Biochemist: An aspartate sits in this site, salt-bridged to arginines on the binder's first helix. It belongs to our target, the 16S rRNA methyltransferase RsmD from a Bacilli bacterium.

Target: MRIIAGDFKGRTIKTIKGLSTRPTLDKVREALFNILGQYFDGGVALDLFAGSGALGIEALSRGMEKCIFVDVNYEAIKMIKENLKNLGIDSCEVIKNDAIKALDGSLKGYQFDLVFLDPPYKKNLIDTILQKLIDNNLLKKDATIVVESSKEESFMENYKSLVFQKAYVYGITKLSIYKNVGDDYD

Starting 64-residue minibinder: QEVDINNPEDGELALIILLRTIVRRSGGNPELERRMIREVAELTGMSEEEVRRLVREARRIYGQ

This is the structural model for those sequences.
């Protein structure tokens, strides 16, 4: 896959084997740009259930200072590390762990500006993670959370300062956007 | 620097996201997986066989 925009635009990263055939995906392009169409002025991203790290790497290319990648899958971790090495990125952490354990432990002390959340299907897991992001104080004010799911799934709309903003549906996929509206004081 | 929406590379990330949805959201339900594969094939203009092949490869990275 080629990186879409930013400092690494046009650079190639490893992803799904055999992804050489490329259809016209106008609807998916529109949804993607609404979510990834902005540039960042530093900050810290979390790619939870990262897979190849494609979303976290795109965020880095678009100006994120640092990304933390979490996945339990060894092949995913290996691929993320290879992709970061090939891009010359040495400022990131790649954590092989269960996401819930990471949220309750190794992620302590971080406050994320951007979170990508694409868990495996499990009843209430998305809601649990959204609650933990808030309850463990892992989000900066105005942090954006992008939740990937099937189009038929529903999640909590609000939890404390975390507020559902909008959803984009393209094909079988729904991308749900939350914002940590937080308490902002002078 | 704005993203170029006509860039073919955006189609790759979009396809990856659709394949991730099949692997991660079908919940081990073969009937739901077959339906998702058909929907992605129709959306993309790919054959169901090609989508199924990509789903098998995607499962190595995005599988449970």
């Amino acid at each position: 896959m080629r990186i879409i925009a930013g400092d690494f635009k046009g650079r190639t990263i490893k992803t799904i084997k055999g992804l050489s055939t490329r259809p016209t995906l106008d609807k998916v392009r529109e949804a993607l740009f609404n979510i990834l169409g902005q540039y960042f002025d530093g900050g810290v991203a979390l790619d939870l259930f990262a897979g190849s790290g494609a979303l976290g790497i795109e965020a880095l290319s678009r100006g994120m200072e640092k990304c933390i990648f979490v996945d339990v899958n060894y092949e995913a971790i290996k691929m993320i590390k290879e992709n970061l090495k090939n891009l010359g990125i040495d400022s990131c952490e790649v954590i092989k762990n269960d996401a819930i354990k990471a949220l309750d432990g190794s992620l302590k002390g971080y406050q994320f500006d951007l979170v990508f959340l694409d868990p495996p299907y499990k009843k209430n897991l998305i809601d649990t993670i959204l609650q933990k992001l808030i309850d463990n104080n892992l989000l900066k004010k105005d942090a954006t959370i992008v939740v990937e799911s099937s189009k038929e799934e529903s999640f909590m709309e609000n939890y404390k300062s975390l507020v559902f903003q909008k959803a984009y549906v393209y094909g079988i996929t729904k991308l749900s956007i939350y914002k940590n509206v937080g308490d902002d004081y002078d | 620097q704005e993203v170029d929406i006509n860039n073919p590379e955006d189609g790759e990330l979009a396809l990856i996201i659709l394949l991730r949805t099949i692997v991660r959201r079908s919940g081990g339900n073969p009937e739901l997986e077959r339906r998702m594969i058909r929907e992605v094939a129709e959306l993309t203009g790919m054959s169901e066989e090609e989508v199924r092949r990509l789903v098998r490869e995607a499962r190595r990275i995005y599988g449970q």

Structural biologist: That is target Asp118. All structures and binding outcomes here are predictions, with no measurements behind them.

Biochemist: What happens with the binder swaps p.Leu15Ala, p.Arg20Lys, p.Val40Tyr and p.Glu57Gln?

Structural biologist: The original residues touch target Leu19, Asp118 with Glu148, Ile172, and Lys17, respectively. The mutant comes out about level, so the start stays. Lys20 keeps the salt bridges and Gln57 hydrogen-bonds to target backbone, perhaps offsetting packing lost by Ala15 and Tyr40.

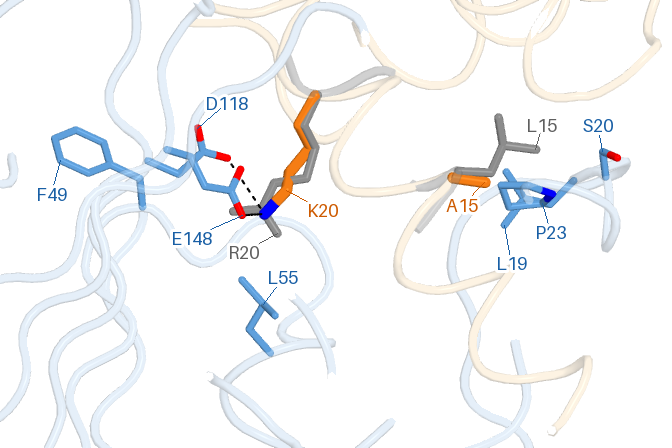
Swaps p.Arg20Lys and p.Leu15Ala, old side chains gray and new orange, with target Leu19, Asp118 and Glu148 in blue. Only one of the repeated predictions is pictured each time, with dashes for its possible hydrogen bonds; the text counts only contacts that most of the models share.

Biochemist: And p.Asp4Tyr, p.Glu50Asn and p.Arg60Asn?

Structural biologist: Of these, only Arg60 has a steady contact, through its backbone to target Asn73. The prediction is essentially unchanged, and nothing is kept. Asn60 preserves that bond, which needs no particular side chain, while Tyr4 reaches target Val169.

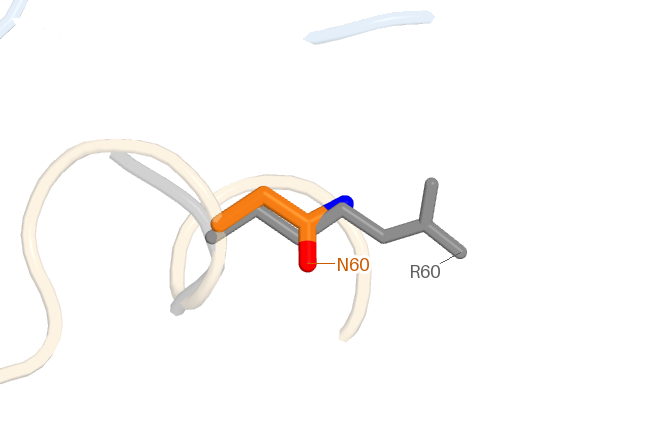
The binder around p.Arg60Asn.

Biochemist: What about p.Ile16Met with p.Leu18Met?

Structural biologist: In the first helix, Ile16 touches target Met1, Thr15, Ile16 and Leu19, and Leu18 touches target Tyr170. This mutant comes out ahead in the prediction and becomes the best design so far. Met16 now meets target Met1, Leu19 and Ala54, and Met18 meets target Gly171 and Ile172. Flexible methionines may fit these surfaces better, though neither swap is isolated.

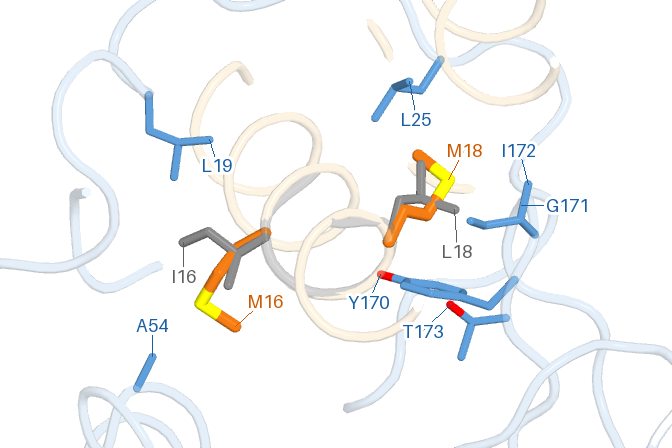
Swaps p.Ile16Met and p.Leu18Met near target Leu19, Ala54 and Ile172.

Biochemist: What does p.Leu13Asp do?

Structural biologist: Leu13, in the same helix, rests against target Met1 and Ile4. The mutant falls far behind. Asp13 forms a salt bridge with target Arg29 but approaches the target's negative Asp26. In this setting, the bridge probably cannot repay the lost hydrophobic packing.

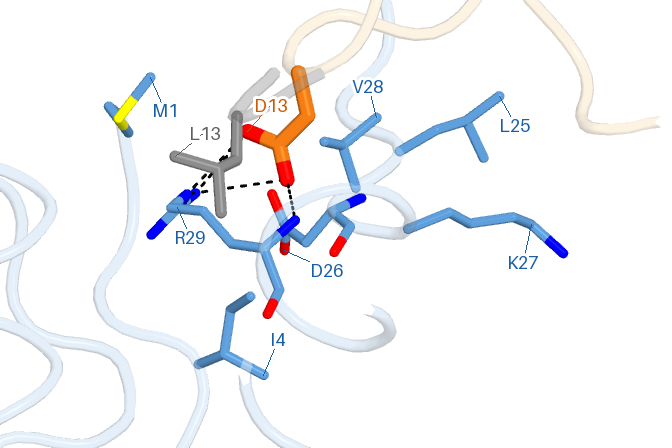
Swap p.Leu13Asp with target Met1, Ile4, Asp26 and Arg29.

Biochemist: And p.Glu2Val together with p.Leu13Asp?

Structural biologist: Glu2, on the binder's strand, has no steady partner, while Leu13 has the same hydrophobic ones. Again the prediction puts the mutant far behind. The binder shifts, Val2 meets target Ala167, and Asp13 pairs with target Arg29, apparently without making up for the leucine.

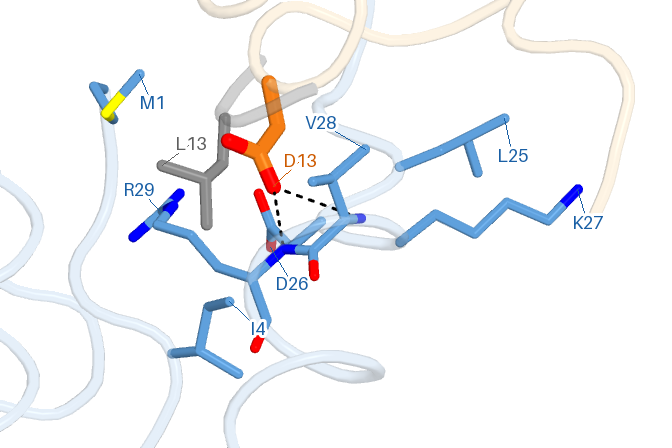
Swap p.Leu13Asp among target Asp26, Val28 and Arg29.

Biochemist: How does p.Asp10Phe fare?

Structural biologist: Asp10, in the loop before the first helix, only grazes target Ile4. This swap comes out ahead and is kept. Phe10 lies against target Ile4, Arg29, Leu32 and Phe33, a largely hydrophobic patch that probably suits a ring better than a carboxylate.

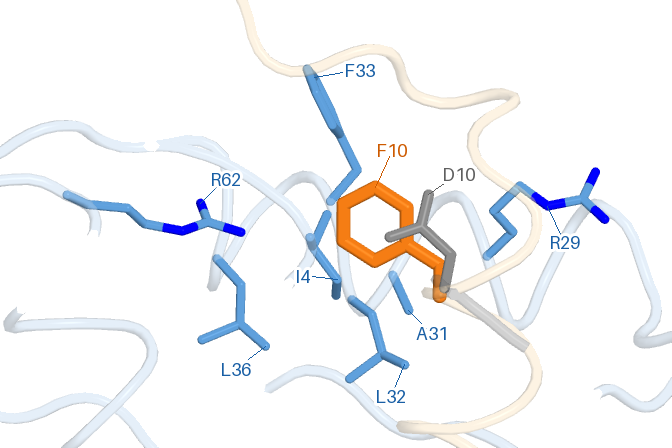
Swap p.Asp10Phe beside target Ile4, Arg29, Leu32 and Phe33.

Biochemist: What of p.Phe10Tyr, p.Glu12Val, p.Leu19Trp and p.Arg25Tyr?

Structural biologist: Phe10 covers that patch, Glu12 touches target Met1 and Leu19, and binder Leu19 touches target Ile16. Arg25 bonds to target Glu153 and the Pro119 and Pro120 backbone. The mutant lands far behind. It cannot be placed reliably, so contacts cannot tell us why.

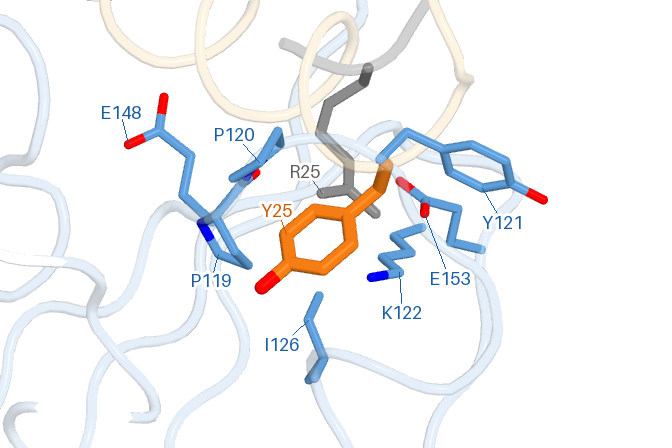
Swap p.Arg25Tyr, laid onto the earlier pose, near target Pro119, Pro120 and Glu153.

Biochemist: And p.Glu2Val, p.Asn7Pro and p.Ile17Leu?

Structural biologist: Glu2 brushes target Tyr39, Asn7 hydrogen-bonds to target Ile4's backbone, and Ile17 contacts target Glu148 and Tyr170. This one comes out behind. The binder's strand gains backbone bonds to target Ala167, but Pro7 loses its partner and Leu17 loses the tyrosine. Proline cannot donate asparagine's hydrogen bond, which may contribute.

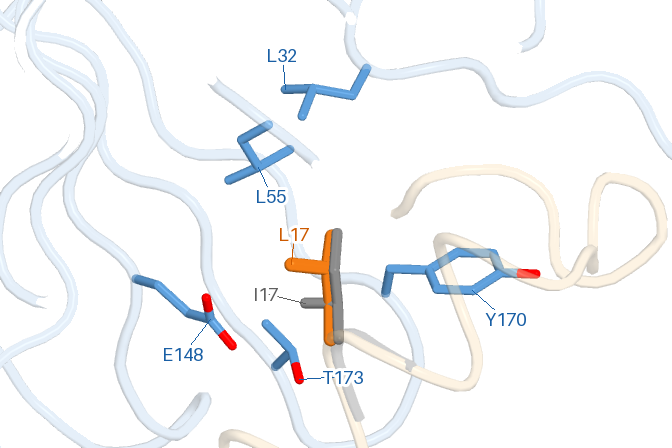
Swap p.Ile17Leu with target Glu148 and Tyr170.

Biochemist: What happens with p.Ala14Trp?

Structural biologist: Ala14, in the first helix, lightly touches target Val28, Leu32 and Tyr170. Tryptophan comes out far behind in the prediction. It reaches target Val28, Glu30, Tyr170 and Leu175, but binder Val3 loses packing, suggesting that the bulk disturbs the wider fit.

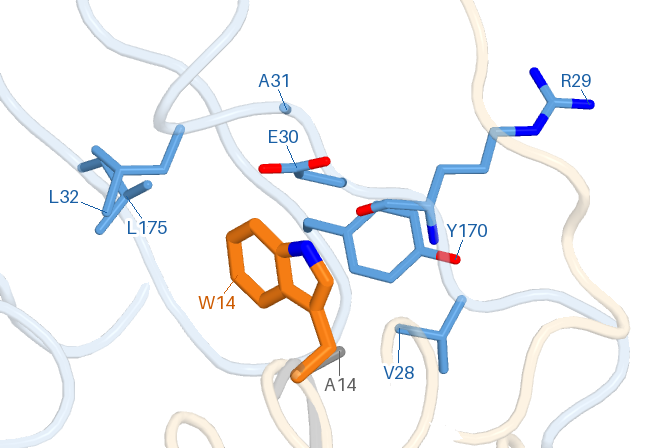
Swap p.Ala14Trp among target Val28, Glu30, Tyr170 and Leu175.

Biochemist: What about p.Asp4Tyr, p.Leu13Asp, p.Ile17Leu and p.Thr44Val?

Structural biologist: Asp4 and Thr44 graze target Phe33 and Pro23, respectively. Leu13 touches target Met1, Ile4 and Leu36, and Ile17 touches target Glu148 and Tyr170. The mutant comes out ahead, and all four swaps carry forward.

The binder shifts. Tyr4 meets target Val169, Asp13 bridges to target Arg29, Leu17 adds target Thr173 and Leu175, and Val44's backbone bonds to target Arg22. Asp13 made that bridge in the losing mutants too, so its tolerance here probably depends on the new pose, Phe10 or the accompanying swaps.

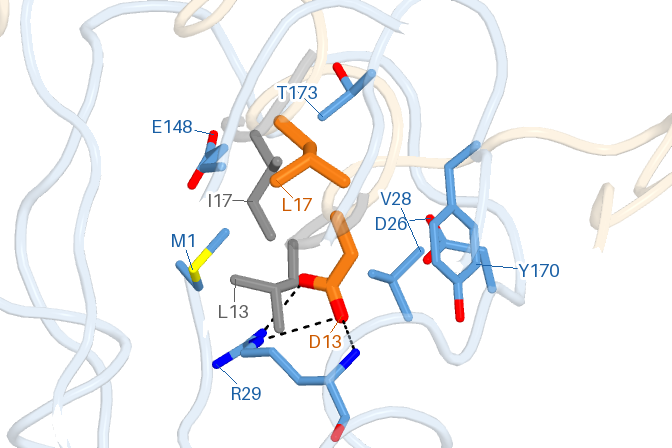
Swaps p.Leu13Asp and p.Ile17Leu near target Arg29, Tyr170 and Thr173.

Biochemist: And p.Arg20Tyr with p.Glu39Leu?

Structural biologist: Arg20 pairs with target Asp118 and Glu148, and Glu39, in the second helix, with target Lys151. The prediction places this mutant behind. Tyr20 still touches target Glu148 and Leu39 target Ile172, but the salt bridges are gone, which is the likely cost.

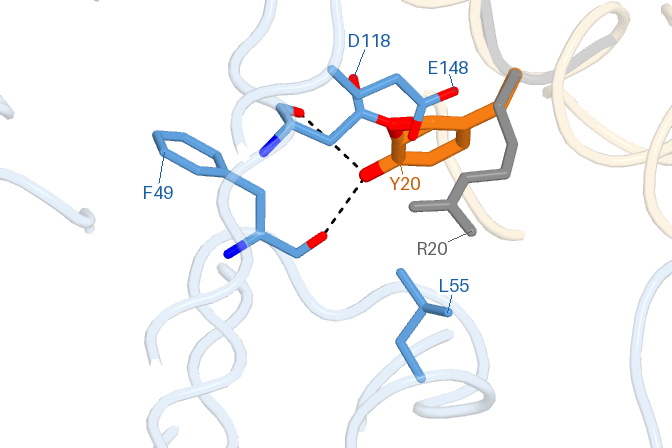
Swap p.Arg20Tyr beside target Asp118 and Glu148.

Biochemist: How about p.Leu19Met, p.Arg25Ser and p.Ile61Tyr?

Structural biologist: Binder Leu19 touches target Ile16, Arg25 holds target Glu153 and the proline loop, and Ile61, in the third helix, contacts target Gly51, Glu75, Ala76 and Met79. The mutant drops far behind. Met19 keeps its partner, but short Ser25 only hydrogen-bonds to the glutamate, and Tyr61 loses the glycine and alanine. Either loss could matter.

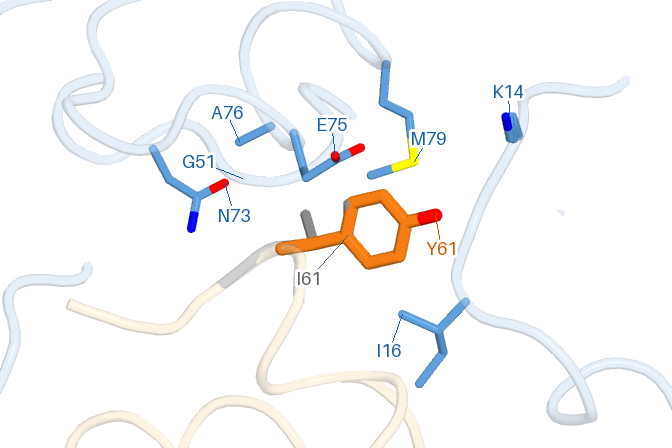
Swap p.Ile61Tyr with target Ile16, Glu75 and Met79.

Biochemist: What do p.Val3Tyr, p.Val40Ala, p.Ala58Tyr and p.Arg60Ile do?

Structural biologist: Val3 pairs with a target strand, Val40 touches target Ile172, Ala58 touches target Ile16, and Arg60 bridges to target Glu75. Together the swaps come out far behind. Tyr3 preserves the pairing, but Ala40 and Tyr58 scarcely reach their partners and Ile60 disengages, so those three seem likelier causes.

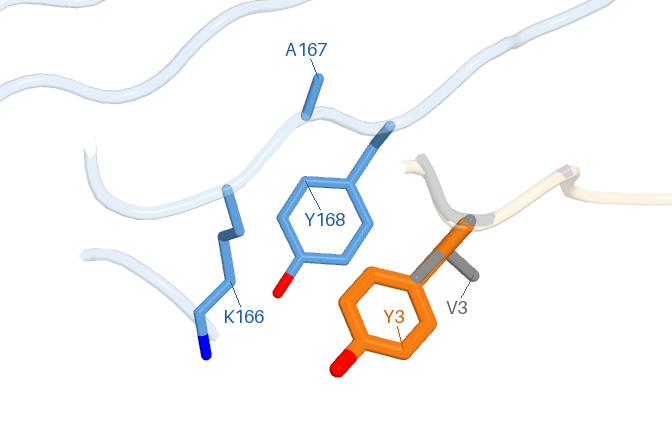
Swap p.Val3Tyr alongside target Lys166, Ala167 and Tyr168.

Biochemist: And p.Met46Leu?

Structural biologist: Met46, in a loop, leans on target Arg22. The prediction is roughly a tie, so methionine stays. Leu46 only brushes that arginine, suggesting the contact matters little.

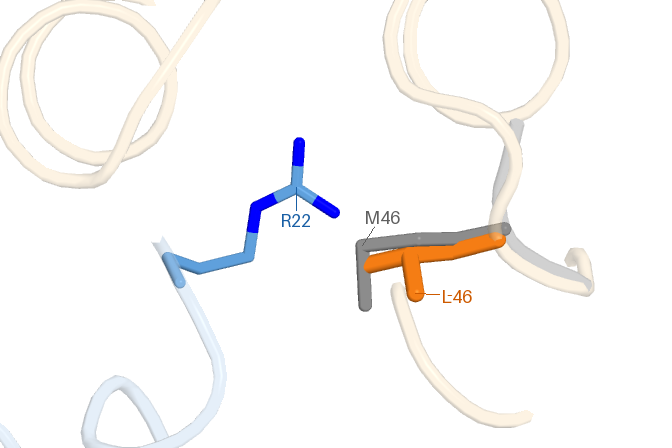
Swap p.Met46Leu beside target Arg22.

Biochemist: What about p.Glu2Ser with p.Arg53Asn?

Structural biologist: Glu2 touches target Val169 and bridges to target Lys174, while Arg53 grazes target Lys17. This mutant comes out about even and is not kept. Ser2 takes over backbone bonding to target Ala167 from its neighbours, and Asn53 has no steady partner. Both old side chains appear dispensable.

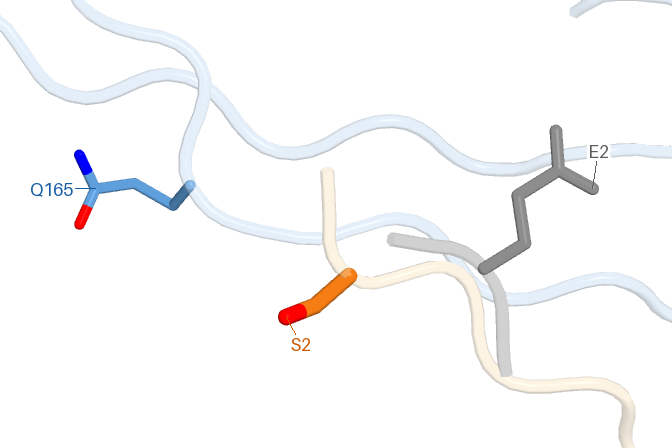
Swap p.Glu2Ser near target Gln165, with the old binder laid onto the new pose.

Biochemist: And p.Glu2Val, p.Ile5Val and p.Pro8Ser?

Structural biologist: Glu2 has those same partners, Ile5 lies along target Val169 and Tyr170, and Pro8 has no steady contact. The mutant comes out ahead in the prediction and is kept. Val2 grazes the target strand, Val5 keeps the isoleucine's contacts, and Ser8 stays free. Binder Phe10 gains target Tyr170 and Gly171, but the contacts do not clearly explain the improvement.

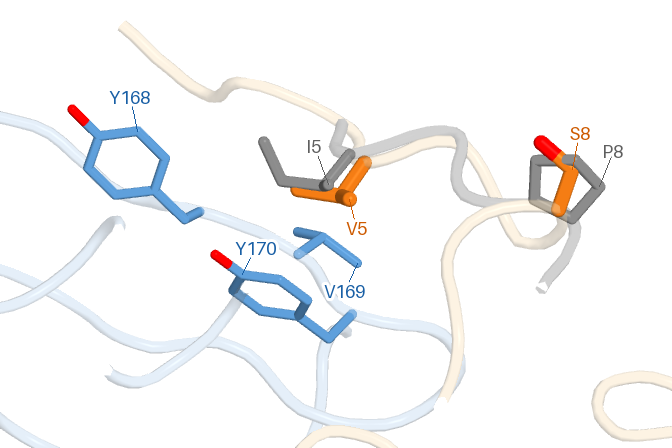
Swaps p.Ile5Val and p.Pro8Ser with target Tyr168, Val169 and Tyr170.

Biochemist: Which design is best overall?

Structural biologist: That one, far ahead of the start in the prediction and with a confidently modelled interface. It carries p.Glu2Val, p.Asp4Tyr, p.Ile5Val, p.Pro8Ser, p.Asp10Phe, p.Leu13Asp, p.Ile16Met, p.Ile17Leu, p.Leu18Met and p.Thr44Val.

Its sequence: QVVYVNNSEFGEDALMLMLRTIVRRSGGNPELERRMIREVAELVGMSEEEVRRLVREARRIYGQ

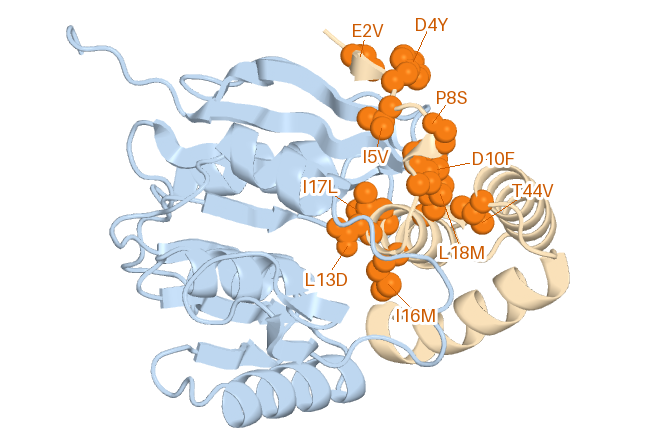
The final complex, target pale blue and binder pale orange, with side chains changed from the start as orange spheres.

Biochemist: So what does this target want from a binder?

Structural biologist: The predictions favor positive side chains at binder positions 20, 24 and 25, facing target Asp71, Asp118, Glu148 and Glu153. Beside them, they favor a hydrophobic face: Phe10, Leu17 and Met18 around target residues 170 to 175, and Met16 against target Met1 and Leu19. Binder Val3 and Val5 pair through their backbones with the target strand, while Ile61 fits against target Ala76 and Met79.

They disfavor tryptophan at binder position 14, and combinations that remove the charges at 20, 25, 39 or 60, though none of those removals is isolated. Binder Asp13 comes out ahead only with Phe10, companion swaps and a shifted pose, so avoid transferring it alone.